How does a binder grip a surface made mostly of loops, where acids, histidines and glutamines lie among hydrophobic side chains? Covering the oily groups is favorable, but any polar group buried alongside them needs a partner to replace water. That is the problem posed by this site on competence protein J (ComJ) from Paenibacillus.

Here is the target: MQHTKMTQEVDLTISHHQIQVRSRDFDEDLCQWGETNIKQGVVIHPGYLTFDPIPDDAFGAWVKLALKEAFIEDPNAQRRMVVPFDVLDPGKLELLSVMSHAAIELPLQAGRYALYFEICEDEEVYYRLTFVHEGERVLARYLMDDEWGGQAGEALTLGYC

And here is our starting nanobody: QVQLQESGGGLVQAGGSLRLSCAASGRINSNFVMGWYRQAPGKERELVATILGEIRINYADSVRGRFTIARDNAKNTVYLQMNSLNPEDTAVYYCNALNLSFEYPSEGEYWGQGTQVTVSS

Predicted complex (target, then binder):
Amino acid sequence: MQHTKMTQEVDLTISHHQIQVRSRDFDEDLCQWGETNIKQGVVIHPGYLTFDPIPDDAFGAWVKLALKEAFIEDPNAQRRMVVPFDVLDPGKLELLSVMSHAAIELPLQAGRYALYFEICEDEEVYYRLTFVHEGERVLARYLMDDEWGGQAGEALTLGYC
Amino acid sequence: QVQLQESGGGLVQAGGSLRLSCAASGRINSNFVMGWYRQAPGKERELVATILGEIRINYADSVRGRFTIARDNAKNTVYLQMNSLNPEDTAVYYCNALNLSFEYPSEGEYWGQGTQVTVSS
Repeated sequence: MQHTKMTQEVDLTISHHQIQVRSRDFDEDLCQWGETNIKQGVVIHPGYLTFDPIPDDAFGAWVKLALKEAFIEDPNAQRRMVVPFDVLDPGKLELLSVMSHAAIELPLQAGRYALYFEICEDEEVYYRLTFVHEGERVLARYLMDDEWGGQAGEALTLGYC
Repeated sequence: QVQLQESGGGLVQAGGSLRLSCAASGRINSNFVMGWYRQAPGKERELVATILGEIRINYADSVRGRFTIARDNAKNTVYLQMNSLNPEDTAVYYCNALNLSFEYPSEGEYWGQGTQVTVSS
């Protein structure tokens, strides 16, 4: 039995308004930003998510990945949202920015997850991506009020919009 | 396929204002991050401002409150309104466009030739 890695940290070069999580190959049609996508800070497709990291400068930032039985909030979060994420092909799980790629090494199986995305700042900006296995599809929504227009409980629109 | 042409640069006295324009040839849509960068002599090129769509805007700290980026998709043009200019704003200003729909930046990033802004005391 393989030892299970439940957390992973990636020093990702963040640039150009994109942090992507996908379980399938690149598809130009799935990374389009419409006006509502821009306002809400995320593009949501099955197995293909693109988050706005908010800070615009090109910079290195830690992205902390975790597979957990239950979500635990980061007290340093400035934005928090939950979105549905489908693992379509576990062999193609990747975390990306425009300039950087990293394989997701968590033991995610094909299936449905809730993915919690947090933009956090202590001394520096960092990101958290927490996967929680779910049998039912979560409602995509903000989980806190934030300075960029997010309101706790407000739904996020799926797909290109 | 996209070509960017800056205009509006020139000489201005400290405290003055200028408006830079960047006209694009080719299709620019909401998936493009448009931006202004500048490079002063002997310094690295630095970000000034970016805009995604018409509403996702960021500014460098050194220009926040003085510069305004805006985008007119009907005219395929992005603007930089520069107010309260000081000599440290002297640089070549470059327009940049990045199409977020390309997997590789070299296939989706475009630069203008630059326009000189000189702020005299």

Every structure and binding outcome we discuss is computed, not measured. Numbering runs sequentially along each chain, without an antibody scheme. Each trial alters the best binder so far, the incumbent.

## Trial 1: Gly53

Per the model, proline in place of Gly53, in the binder's CDR2 loop, probably lowers affinity. Glycine only grazes the target's Ile38, and the variant cannot be placed reliably. Perhaps the loop needs a backbone shape that proline forbids. Glycine stays.

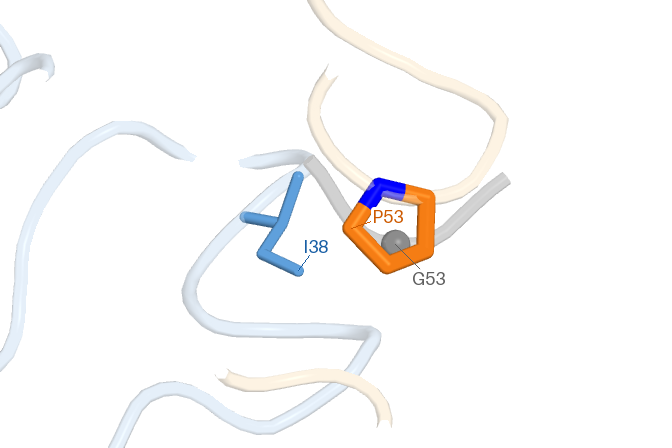
Proline (orange) in place of Gly53 (gray), with the target's Ile38 (blue). Here and below, any dashes link polar atoms that lie close in one sampled model; the text goes by what most predictions agree on, which may be fewer bonds.

## Trial 2: Val33

The variant with glutamate in place of Val33, in CDR1, is predicted to behave as a compromised binder. Valine rests against the target's His17; with glutamate, the binding geometry is uncertain. Burying a charge here is plausibly costly, so we keep valine.

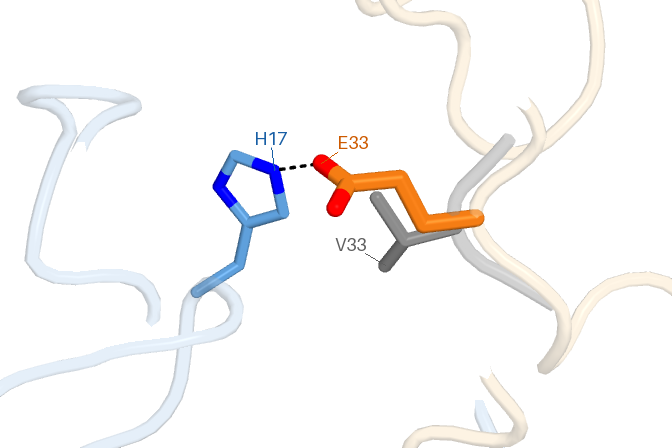
Glutamate in place of Val33, with the target's His17.

## Trial 3: Glu103

With leucine in place of Glu103, in CDR3, the binder is predicted to underperform the incumbent. Glutamate forms a salt bridge with the target's Arg22 and leans on its Phe26. Leucine cannot pair with a charge, which may matter, though the variant has no dependable structure to check. Glutamate stays.

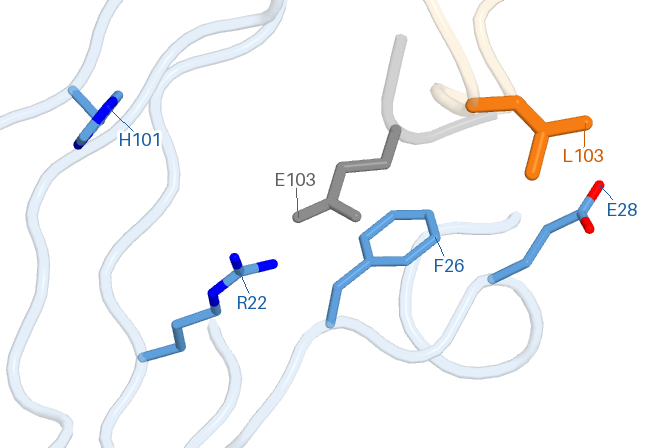
Leucine in place of Glu103, with the target's Arg22, Phe26 and Glu28.

## Trial 4: Ser101

Once we put threonine in place of Ser101, in CDR3, binding is expected to increase. Serine touches the target's Glu28 and hydrogen-bonds to its Gln32. Threonine keeps the former contact and trades the bond for contact with the target's Cys31, while binder Leu100 leaves target Trp33. The added methyl group may fit well enough to outweigh those losses. This becomes the incumbent.

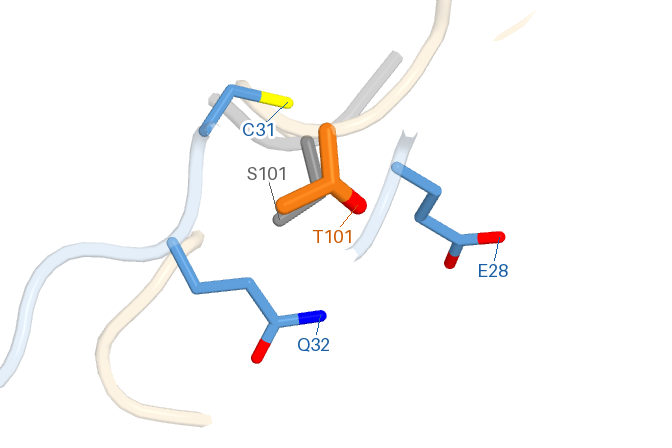
Threonine in place of Ser101, with the target's Glu28, Cys31 and Gln32.

## Trial 5: Arg56

Per the model, valine in place of Arg56, in CDR2, probably lowers affinity sharply. On the target, arginine contacts His17 and Ile54, forms a salt bridge with Asp52 and hydrogen-bonds to the Ile54 backbone. The variant finds no convincing placement, presumably because short, uncharged valine cannot supply those polar links. Arginine stays.

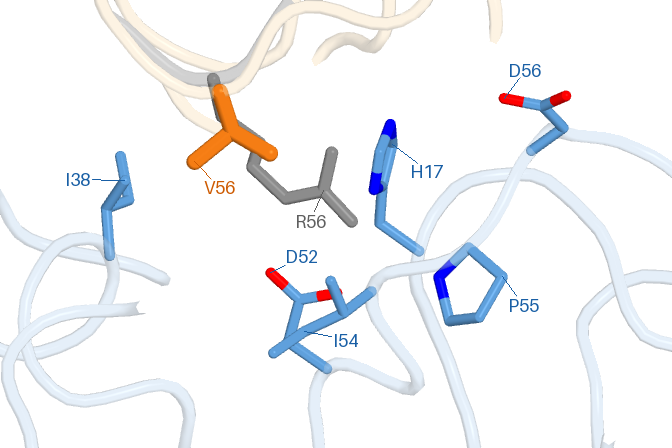
Valine in place of Arg56, with the target's His17, Asp52 and Ile54.

## Trial 6: Arg56

The variant with tyrosine in place of Arg56 is modelled as a severely compromised binder. Tyrosine offers bulk and a hydroxyl, yet it too leaves the complex uncertain. Both replacements lack arginine's charge, suggesting that pairing with the target's Asp52 matters. The incumbent stands.

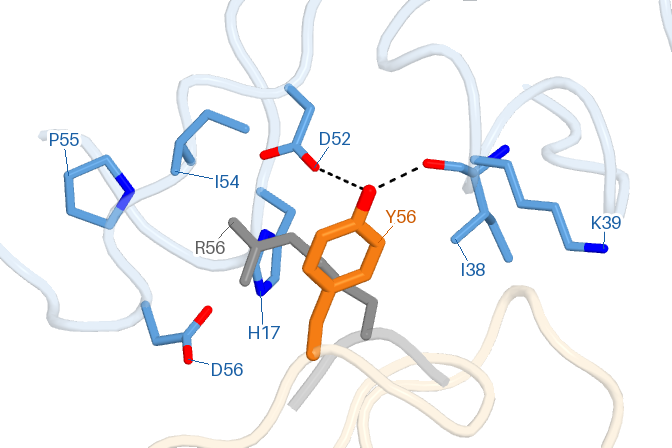
Tyrosine in place of Arg56, with the target's His17, Asp52 and Ile54.

## Trial 7: Glu103

With leucine in place of Glu103, now alongside Thr101, the binder is predicted to fall far below the incumbent. Here glutamate only lies against the target's Phe26, so a lost salt bridge cannot explain both leucine results. The variant's placement is again unreliable, and the cause remains open. We keep glutamate.

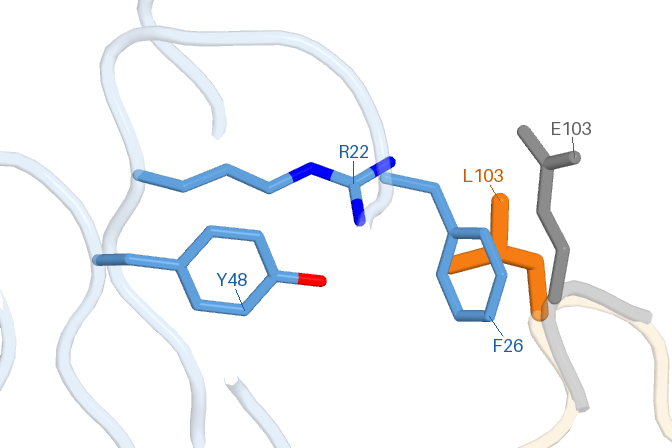
Leucine in place of Glu103, overlaid on the earlier design's pose, with the target's Arg22, Phe26 and Tyr48.

## Trial 8: Leu100

Once we put alanine in place of Leu100, in CDR3, binding is expected to drop steeply. Leucine nestles against the target's Gln18. Alanine may be too short to cover that surface, although its own contacts cannot be read with confidence. Leucine stays.

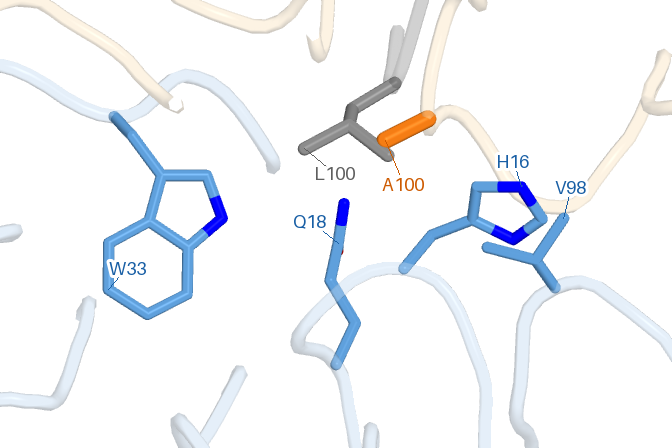
Alanine in place of Leu100, with the target's His16, Gln18 and Trp33.

## Trial 9: Ser30

Per the model, asparagine in place of Ser30, in CDR1, probably boosts affinity greatly. Serine's hydrogen bond to the target's Trp33 backbone gives way to contact with target Ile38. Elsewhere, the binder's Thr50 and Arg56 backbone gain hydrogen bonds to target His17. Arg56 also stops nestling against that histidine and shifts a hydrogen bond from the target's Ile54 backbone to that of Lys39. The benefit may come from this wider resettling. We carry asparagine forward.

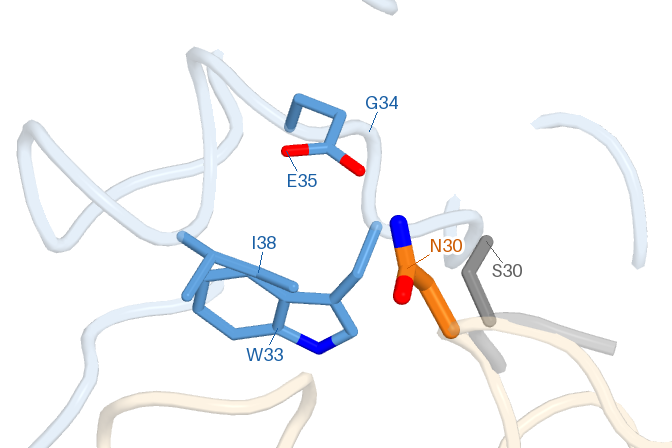
Asparagine in place of Ser30, with the target's Trp33 and Ile38.

## Trial 10: Ile57

The variant with proline in place of Ile57, in CDR2, is predicted to be a much improved binder. Isoleucine merely brushes the target's His17, and proline adds only a glancing contact with its Asp56.

Next door, binder Arg56 settles against the target's Ile38 and Ile54 and regains the Ile54 backbone bond, releasing its bonds to His17 and Lys39. Binder Asn31 loses its hydrogen bond to target Gln32. Proline may stiffen the loop in a shape that suits the arginine. This is our new incumbent.

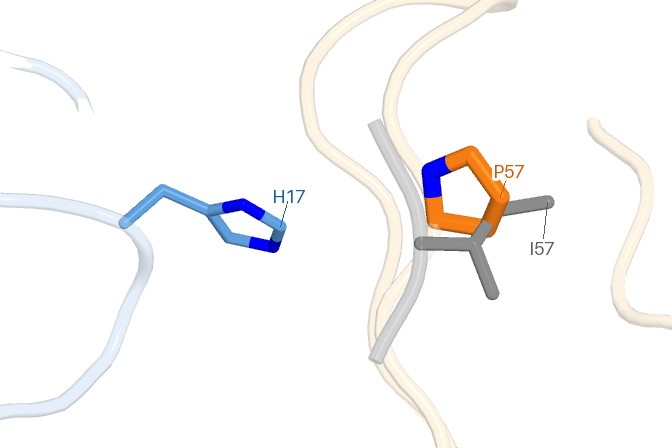
Proline in place of Ile57, with the target's His17.

## Trial 11: Asn58

With lysine in place of Asn58, in CDR2, the binder is predicted to underperform the incumbent. On the target, lysine keeps asparagine's contact with Asp56, reaches His17 and hydrogen-bonds to the Pro55 backbone. Binder Asn31 also regains its bond to target Gln32. But binder Arg56 abandons the target's Ile38 and Ile54 for the backbones of Lys39 and Trp148, which may cost more than lysine adds. Asparagine stays.

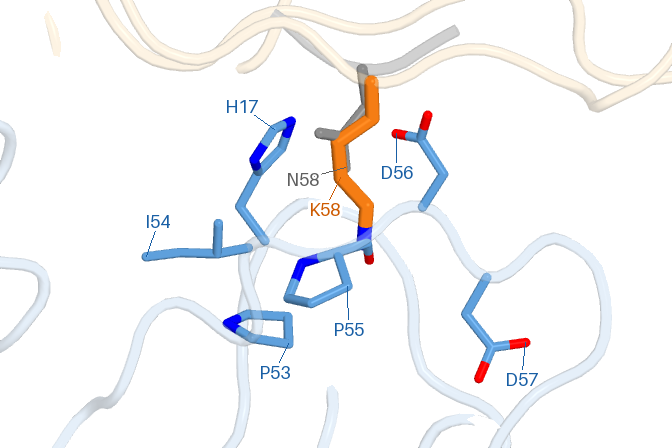
Lysine in place of Asn58, with the target's His17, Pro55 and Asp56.

## Trial 12: Leu100

Once we put phenylalanine in place of Leu100, binding is expected to decrease. The ring keeps leucine's contact with the target's Gln18 and adds its Trp33, while binder Asn31 trades packing for a hydrogen bond at target Gln32. The contacts don't explain the loss, but together with alanine, it suggests that leucine's size and shape suit this spot. We keep it.

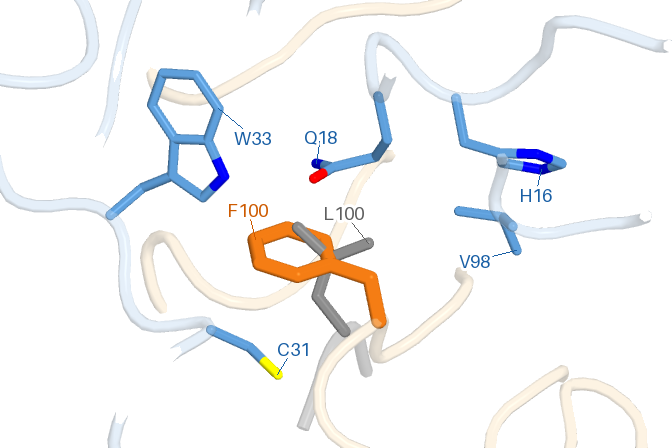
Phenylalanine in place of Leu100, with the target's Gln18 and Trp33.

## Trial 13: Tyr59

Per the model, histidine in place of Tyr59, in CDR2, probably leaves affinity about the same. Both hydrogen-bond to the target's Asp56 through their backbone, which may explain the tolerance. Binder Asn31 regains its bond to target Gln32 without evident benefit. Tyrosine stays.

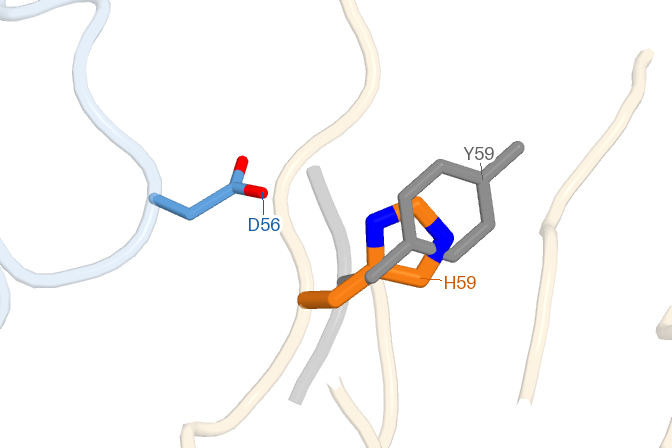
Histidine in place of Tyr59, with the target's Asp56.

## Trial 14: Phe32

The variant with tyrosine in place of Phe32, in CDR1, is modelled as roughly equivalent to the incumbent. Neither ring makes lasting contact with the target, so the hydroxyl presumably has little to offer. We keep phenylalanine.

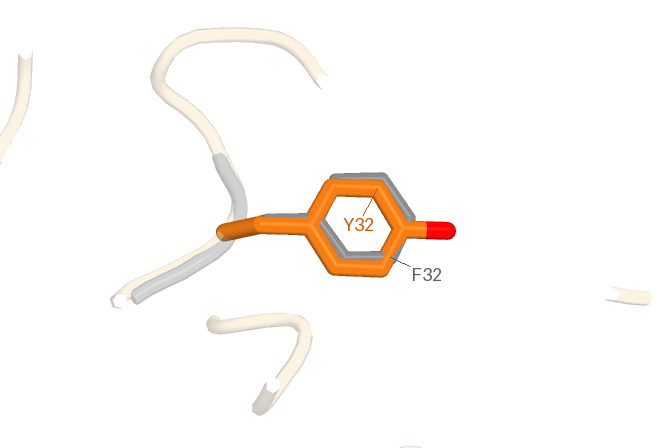
Tyrosine in place of Phe32, with no target residue near enough to draw.

## Trial 15: Val33

With isoleucine in place of Val33, the binder is predicted to roughly match the incumbent. Both sit against the target's His16 and His17. This position seems to accept a little more hydrocarbon, though not glutamate's charge. Valine stays.

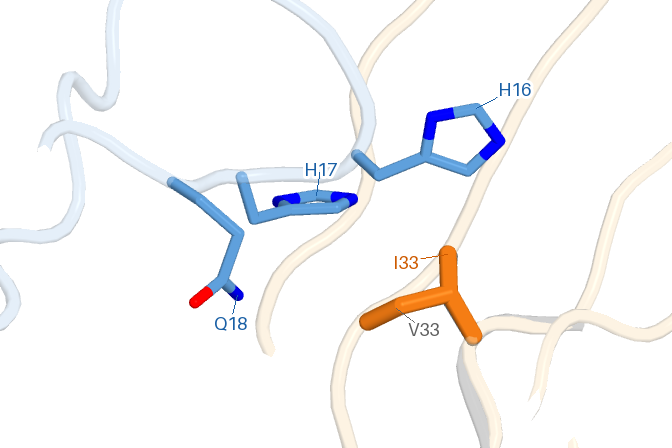
Isoleucine in place of Val33, with the target's His16, His17 and Gln18.

## What ComJ asks of a binder

The best design overall carries Asn30, Pro57 and Thr101, and is predicted to bind far better than the start, with a confidently modelled interface.

Its sequence is: QVQLQESGGGLVQAGGSLRLSCAASGRINNNFVMGWYRQAPGKERELVATILGEIRPNYADSVRGRFTIARDNAKNTVYLQMNSLNPEDTAVYYCNALNLTFEYPSEGEYWGQGTQVTVSS

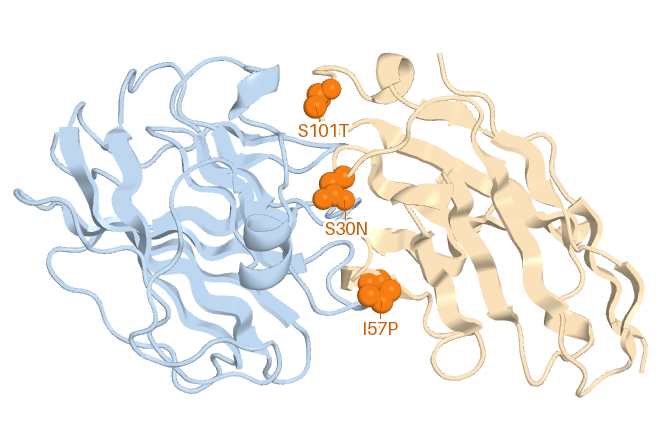
The final complex, with the target pale blue, the binder pale orange and the substituted side chains as orange spheres.

In CDR2, the predictions favor arginine at binder position 56, paired with the target's Asp52 and bonded to its Ile54 backbone, with proline beside it at 57. Around them, the binder's Leu52, Ile55 and Asn30 cover target Ile38, and binder Thr50 hydrogen-bonds to target His17. The target's Asp56 is met by the binder's Asn58, Tyr59 backbone and framework Arg64.

They also favor valine or isoleucine at binder position 33, against the target's histidines, and in CDR3 leucine at 100, threonine at 101 and glutamate at 103, with the binder's Leu98 and Pro105 covering target Val98. Binder positions 32 and 59 tolerate the ring swaps tried.

They disfavor proline at 53, glutamate at 33, valine or tyrosine at 56, lysine at 58, alanine or phenylalanine at 100, and leucine at 103. Added contacts alone do not ensure better predicted binding, so judge each substitution by what happens across the whole interface.